Mutations in a minibinder against a six-bladed beta-propeller

The target was a six-bladed beta-propeller from a Gemmatimonadota bacterium.

Target sequence: MVDTVPKYQVGKVEGGEPYLFSRIAGTRQLSDGRVVVMDRASCELRFFGPEGTFLGLAGGEGEGPGEFTAGITGRCDLVPSPGIDTLRVFGRSGLSLFDDRGRFSHRSTVAWPGQYATHVAGVSGETVLVESQSASKSREEGISREPSAVDFALVELESGRVLWEGSFAGANTYTVWVTGGPAGRAVWSIPFDIHPDAAMGMDGFFLTLGEEAGPEILEYDILGRLRRVIRLAEPVLAPSSEKLDEYIELQITRQNIPDTSREAAFDGLRRRYAEMPLPTILPVFSRLLVDDAGWLWAELYRFAVARPARWLVFGPNGKGLGSVDMPPDLEVWQIGRDFVLGVWEDELGVEYVRRHALIGRSRDDAGESRPTSQPRSRTGGS

Starting binder sequence: MKDYFQPYIIIVTPKGKEISFFWDKDYKKWYGIDENGEDYNKDSKKYILKDEFGIEYEVSLKE

In silico complex, binder last:
């Protein structure tokens, strides 16, 4: 189970600049207990001690070795690398590697024919799992797919060789025209509609296919061959007006909308969603993560504030090991042997890194480790 | 309800090219990306656009 009271917090609403985060583009605890935070605005990898004291930084904005294009048009995403102390950062010029002291090693180009990566789901050794999203060509009002497809590829870093690729439907969106200027349209997300998600493990990777996918997780080996399908017997939920109202309340809660504005926000969202064709089923899984031991964690789709932030845990052969409830407002970034690390946003929108105790994992030496814990609320997001 | 829930906006330029505008919560600003994925950050004319839900958007396009 996860203790809902954090044992560690870094970030401040005001104070010295190293502790002021604009938007956290990744965080990771190293094996020695140091915590690394990527700050989006500066593209700095900031290192903090086990007790939260700032130790130094790497990266930053610039065109030199180990530097990034920062700012609104920049990119510097810290890439998941379970169980490893080296750091990989996806920038506009490729994938940069830093050691555990923040020393830049080199940058690898991540490209394959006819595609460019929009996201890196993870890295294992010399292999990277990349994502590219295809824009919709639709110019009509109403439902469409945007992106029209989500393409994944498994690529060797040194050679650029594509080991595997797959293309899957993107999430549905709802398009309305705009007036008062040039021809154009507004593209809205649809409740209960999500796109595929992926997680890179130590010797393979996992996919969940978004809307209408049902209770399946696909597992592939490091050569991109399908290894198994993990399927739950859980019933698939259908949408209802009650679930939609709960979904709206959840969105309002996540945005920390003032009490004086909540009724107007609710009414506005409900009116908007009334025009949209909702999916016929709710998603089963919303996110995948691989922990530092190589185990798969699958976040159950949460549509209501009252529902726990529940994750299912799977061992090395796809064996279900139970469930764990996360702190409800935590965006989980890393799961270690005895901790969960994530990003928490206060009611002012200020982001902090928090570490929570993970209890009951002491059974690793007995071969069937991974705690089954009580339900907890969770926070989603990206 | 300002700034709480934003779509993204696609605008067609006079030359028929599509520019996608996204709201960046941190910078409190729309930014644009052209059809090739390149930044659309030129000085431009501002427009107040309105959708059928009555929601208004301020976007900027190169004239």
């Amino acid at each position: 189970m996860v203790d809902t009271v954090p044992k560690y917090q870094v970030g401040k609403v005001e104070g010295g600049e190293p502790y002021l985060f604009s938007r956290i583009a990744g965080t990771r605890q190293l094996s020695d207990g140091r915590v690394v935070v990527m700050d989006r605005a500066s593209c700095e990898l900031r290192f903090f001690g086990p007790e939260g004291t700032f130790l130094g930084l790497a990266g930053g904005e610039g065109e030199g070795p180990g530097e990034f294009t920062a700012g609104i048009t920049g990119r510097c995403d810290l890439v998941p690398s379970p169980g490893i102390d080296t750091l990989r950062v996806f920038g506009r010029s490729g994938l940069s590697l830093f050691d555990d002291r923040g020393r830049f090693s080199h940058r690898s180009t991540v490209a394959w024919p006819g595609q460019y990566a929009t996201h890196v789901a993870g890295v294992s050794g010399e292999t990277v799992l990349v994502e590219s999203q295809s824009a919709s060509k639709s110019r009509e009002e109403g439902i469409s797919r945007e992106p029209s497809a989500v393409d994944f590829a498994l690529v060797e870093l040194e050679s650029g060789r594509v080991l595997w690729e797959g293309s899957f439907a993107g999430a549905n969106t709802y398009t309305v025209w705009v007036t008062g200027g040039p021809a154009g349209r507004a593209v809205w997300s649809i409740p209960f509609d999500i796109h595929p998600d992926a997680a890179m493990g130590m010797d393979g990777f996992f996919l969940t296919l978004g809307e209408e996918a049902g209770p399946e997780i696909l597992e592939y080996d490091i050569l991109g061959r399908l290894r198994r399908v993990i399927r739950l017997a859980e019933p698939v939920l259908a949408p209802s007006s009650e679930k939609l109202d709960e979904y709206i309340e959840l969105q309002i809660t996540r945005q920390n909308i003032p009490d004086t504005s909540r009724e107007a926000a609710f009414d506005g969202l409900r009116r908007r969603y009334a025009e949209m064709p909702l999916p016929t089923i709710l998603p089963v899984f919303s996110r995948l993560l691989v922990d530092d031991a190589g185990w798969l964690w699958a976040e159950l789709y949460r549509f209501a504030v009252a529902r726990p932030a529940r994750w299912l845990v799977f061992g090395p052969n796809g064996k279900g090991l139970g469930s764990v409830d996360m702190p409800p407002d935590l965006e989980v970034w890393q799961i270690g042997r005895d901790f969960v690390l994530g990003v928490w946003e206060d009611e002012l929108g200020v982001e902090y890194v928090r570490r929570h105790a993970l209890i009951g994992r002491s059974r690793d030496d007995a071969g069937e480790s991974r705690p089954t814990s009580q339900p907890r609320s969770r926070t989603g997001g990206s | 309800m300002k700034d709480y829930f934003q779509p993204y906006i696609i605008i067609v330029t006079p030359k028929g090219k599509e520019i996608s505008f996204f709201w960046d919560k941190d910078y409190k600003k729309w930014y644009g990306i052209d059809e090739n994925g390149e930044d659309y950050n030129k000085d431009s004319k501002k427009y107040i656009l309105k959708d059928e839900f009555g929601i208004e958007y301020e976007v900027s396009l190169k004239e």

All structures and binding effects described here were computational predictions, not measurements.

The first mutant combined F5N and F53S in binder loops, where F5 had rested against target Q251 and F53 against target V176 and R272. Predicted affinity increased, and this became the parent sequence. N5 made only faint contacts, but S53 hydrogen-bonded to target R272, and binder D51 gained a salt bridge to that arginine. Polar partners may have suited R272 better than an aromatic ring, although neither mutation was tested alone.

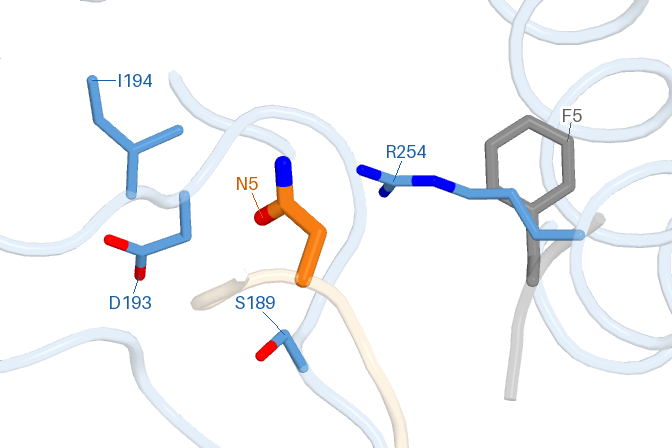
F5N near target S189 and R254, with the old binder overlaid on the new pose (old side chain gray, new orange, target blue). Only one of the repeated predictions is pictured each time, with dashes for its possible hydrogen bonds; only those that persist from model to model count as bonds in the text.

D26Q, L49I and K50Y came next. Binder D26 had formed salt bridges with target R23 and R40, while L49 and K50 lay along target V178–G181, K50 pairing backbones with T179. The mutant scored below the parent sequence. Neutral Q26 lost both salt bridges, I49 touched only target V178, and Y50 lost the backbone pairing; any of these could have contributed.

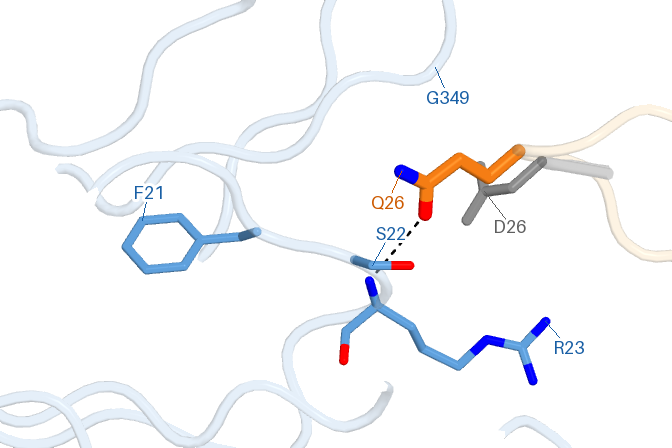
D26Q beside target S22 and R23, with the old binder overlaid on the new pose.

P7E, I11P and E52M replaced binder residues lying, respectively, against target W188 and Q255, against P182, and near the like-charged E141. This was a far poorer predicted binder, with no reliable placement on the target. Proline lacks a backbone NH and may have distorted the binder's first strand, but no contacts were available to support this.

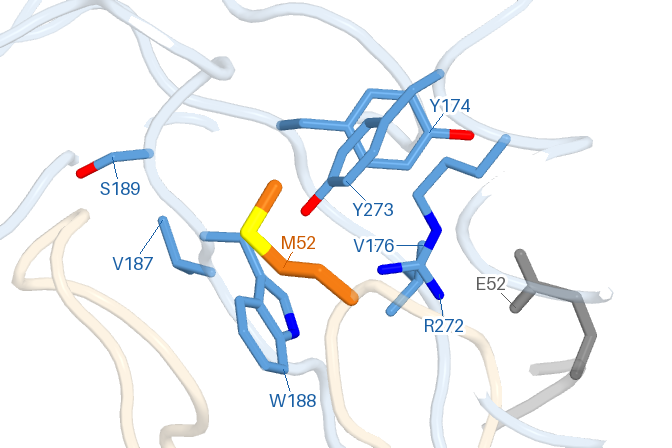
E52M near target V176 and R272, with the mutant overlaid on the parent's pose.

E18G removed a second-strand glutamate that bridged target R139 and R185, and L49F enlarged the leucine lying on target V178, G180 and G181. Predicted affinity decreased sharply. F49 kept those contacts and added target P182, whereas G18 had no consistent partner. The lost salt bridges, perhaps with a strand loosened by glycine, were the likelier cause.

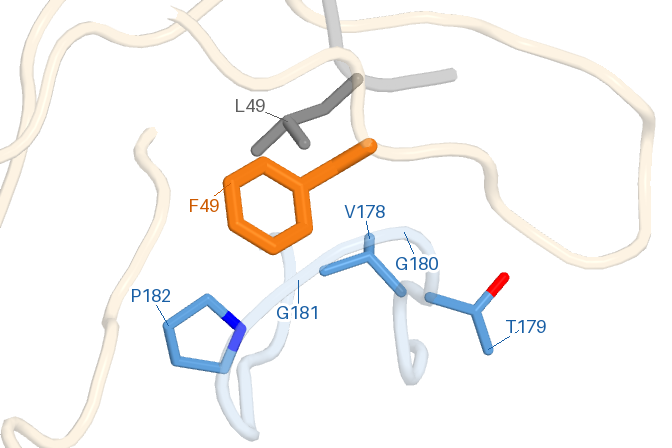
L49F against target V178 through P182.

In the S20V, K29E mutant, the replaced serine had grazed target A135 and the lysine had contacted target I72. It outperformed the parent sequence in silico, and both mutations were kept. V20 met target Y116, E29 still touched I72, and binder W23 gained a hydrogen bond to the backbone of target R254. Valine favors strands and may have added hydrophobic contact, while glutamate may have suited this arginine-rich surface.

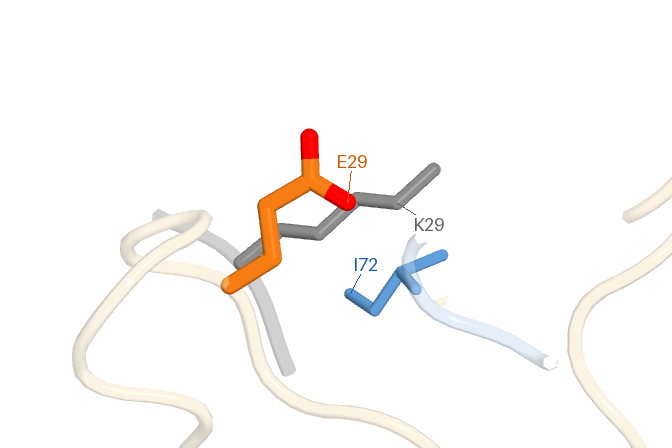
K29E beside target I72.

Y27P and I55L altered a loop tyrosine covering target R40, G71 and I72 and a strand isoleucine contacting target helix residues A265 and L269. The mutant was expected to be a weaker binder. L55 found hydrophobic partners in target W188, I257 and L269, but P27 made no lasting contact, and neighboring binder D26 lost its salt bridge to target R40. The tyrosine had probably helped seat this loop.

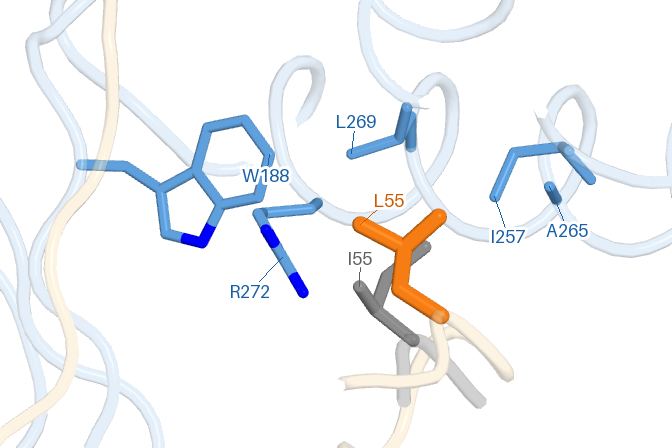
I55L among target W188, I257, A265 and L269.

E18W and D51W replaced two acids, E18 paired with target R139 and R185, and D51 with target R272. The result scored far below the parent sequence. The binder shifted, W18 lay against target K137 and R185, and W51 found no stable partner. Aromatic bulk apparently could not substitute for charge pairing.

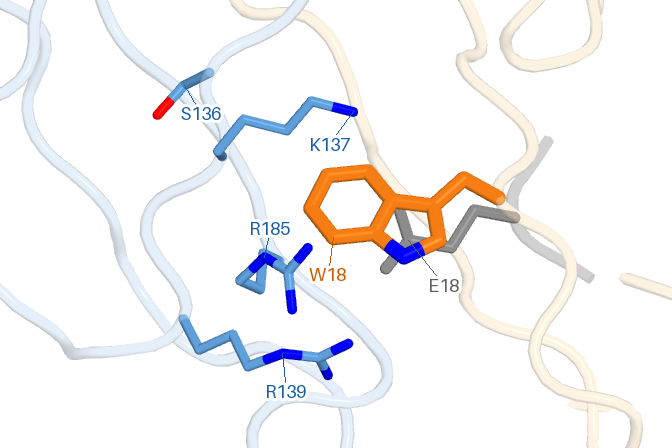
E18W near target K137, R139 and R185.

F22Y and E38F changed a phenylalanine in contact with target Y116 and a glutamate at the edge of target R92. This mutant underperformed in silico. Y22 left Y116 and only brushed target Q133, F38 had no regular contact, and binder W23 lost packing with target R254 and Q255. The added hydroxyl may have fitted poorly beside Y116.

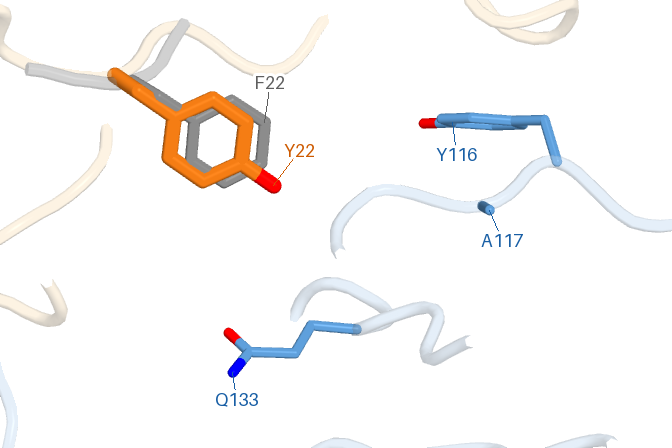
F22Y near target Y116 and Q133.

Y4Q, E18N and K28F affected the binder's contacts with target H195, the R139/R185 pair and N256, respectively. Predicted affinity decreased markedly. F28 still met N256, but Q4 only skimmed H195, and N18 formed neither salt bridge. A neutral polar residue thus seemed an inadequate replacement for E18, although the loosened contact at position 4 may also have mattered.

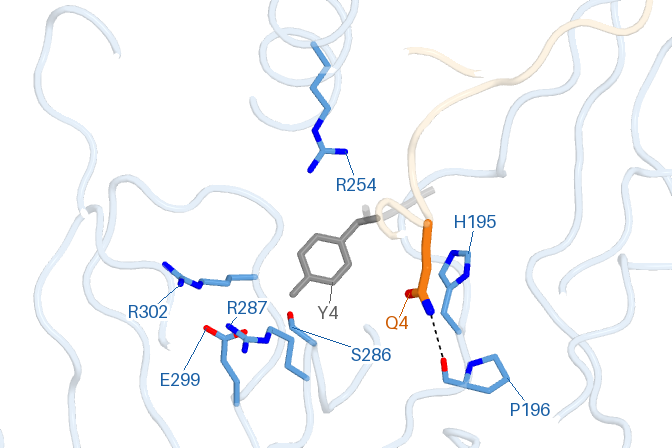
Y4Q near target H195 and P196.

K2A and D26N neutralized two binder charges: K2 had paired with target E131 and D197, and D26 with target R23 and R40. The mutant was a poorer predicted binder. A2 scarcely reached target Q133, and N26 hydrogen-bonded to the backbone of target S22 but formed no salt bridges. As with D26Q, lost charge pairing was a plausible explanation.

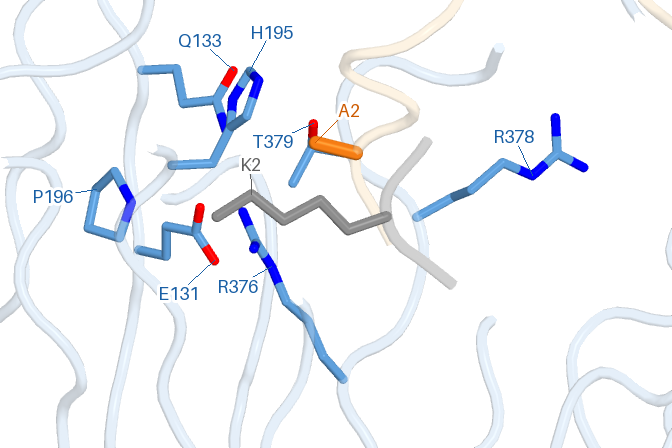
K2A near target E131 and Q133.

Y4L, I9V and E38D followed. Binder Y4 had rested on target H195, I9 had lightly touched target R185 and A186, and E38 had just reached target R92. The mutant was expected to be a stronger binder and became the parent sequence. L4 settled against target helix residues Y247 and Q251, its backbone hydrogen-bonding to R254, while V9 packed against target A186 and D38 had no persistent contact. Closer fit of the two smaller hydrophobic residues probably helped.

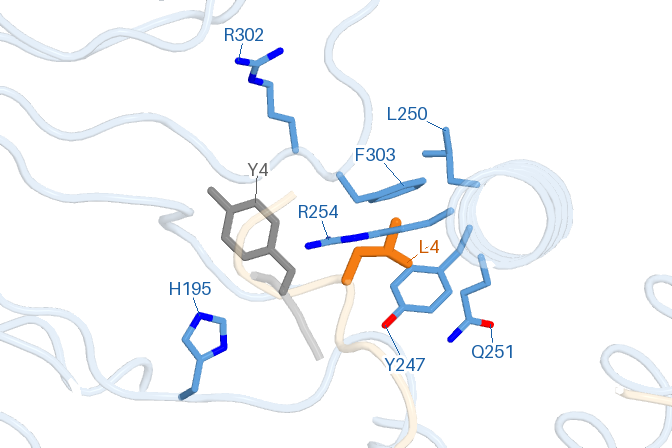
Y4L near target H195, Y247, Q251 and R254.

L4Y, D51K and L61F restored the tyrosine at that helix contact, reversed the charge facing target R272 and enlarged the leucine on target P182. This mutant scored far below the parent sequence. The binder moved, Y4 left the helix, and K51 had no stable contact, while F61 stayed on P182. Because earlier parents had tolerated Y4, repulsion between K51 and R272 was a likely contributor.

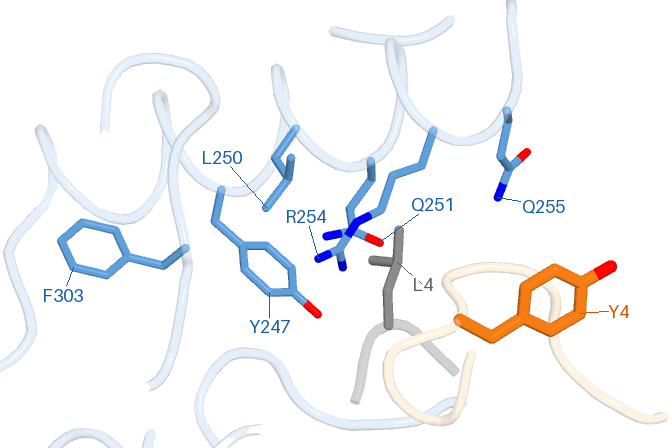
L4Y near target Y247, Q251 and R254.

V9W, E18Y and D24N replaced the valine on target A186 and the acids paired with target R139/R185 and R40. Predicted affinity decreased steeply, and no dependable binding mode emerged. Tryptophan may have crowded the paired strands just as the salt bridges were removed, but these effects could not be separated.

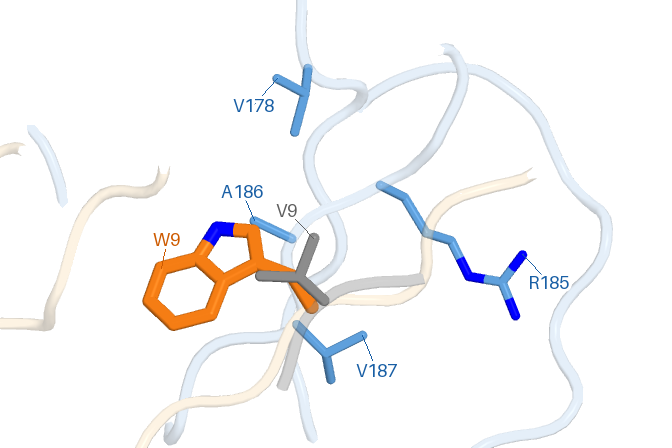
V9W near target V178, R185, A186 and V187.

The best design carried F5N, F53S, S20V, K29E, Y4L, I9V and E38D. It was a far better predicted binder than the starting sequence, with a confidently modelled interface.

Final binder sequence: MKDLNQPYVIIVTPKGKEIVFFWDKDYKEWYGIDENGDDYNKDSKKYILKDESGIEYEVSLKE

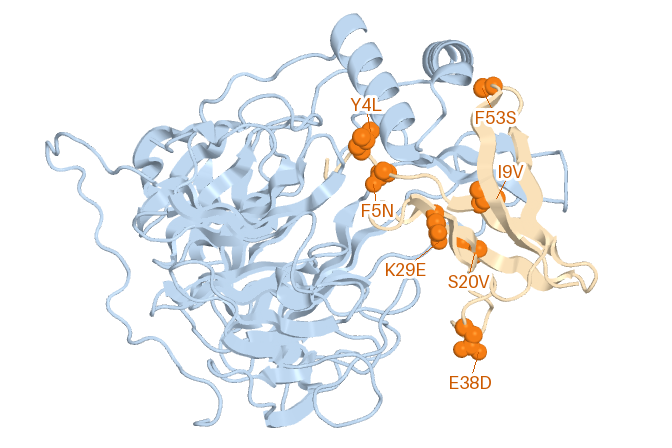
The final complex, with the target pale blue, the binder pale orange and the mutated side chains as orange spheres.

Overall, the predictions favored backbone pairing of binder Y8, I10, V12 and K50 with target V187, R185, A183 and T179, supported by hydrophobic residues at binder positions 9, 11, 49, 55 and 57. They also favored acids opposite the target's arginines: E18 for R139 and R185, D24 and D26 for R40, and D51, alongside polar S53, for R272. Every mutant lacking E18 or D51 scored far lower, though each carried other mutations. The preferred binder also had leucine at position 4 against the target helix, tyrosine at 27 over target I72, and lysine at 2 opposite target D197. The predictions argued against neutralizing or reversing these charges and, more tentatively, against proline at positions 11 and 27 or great bulk at position 9.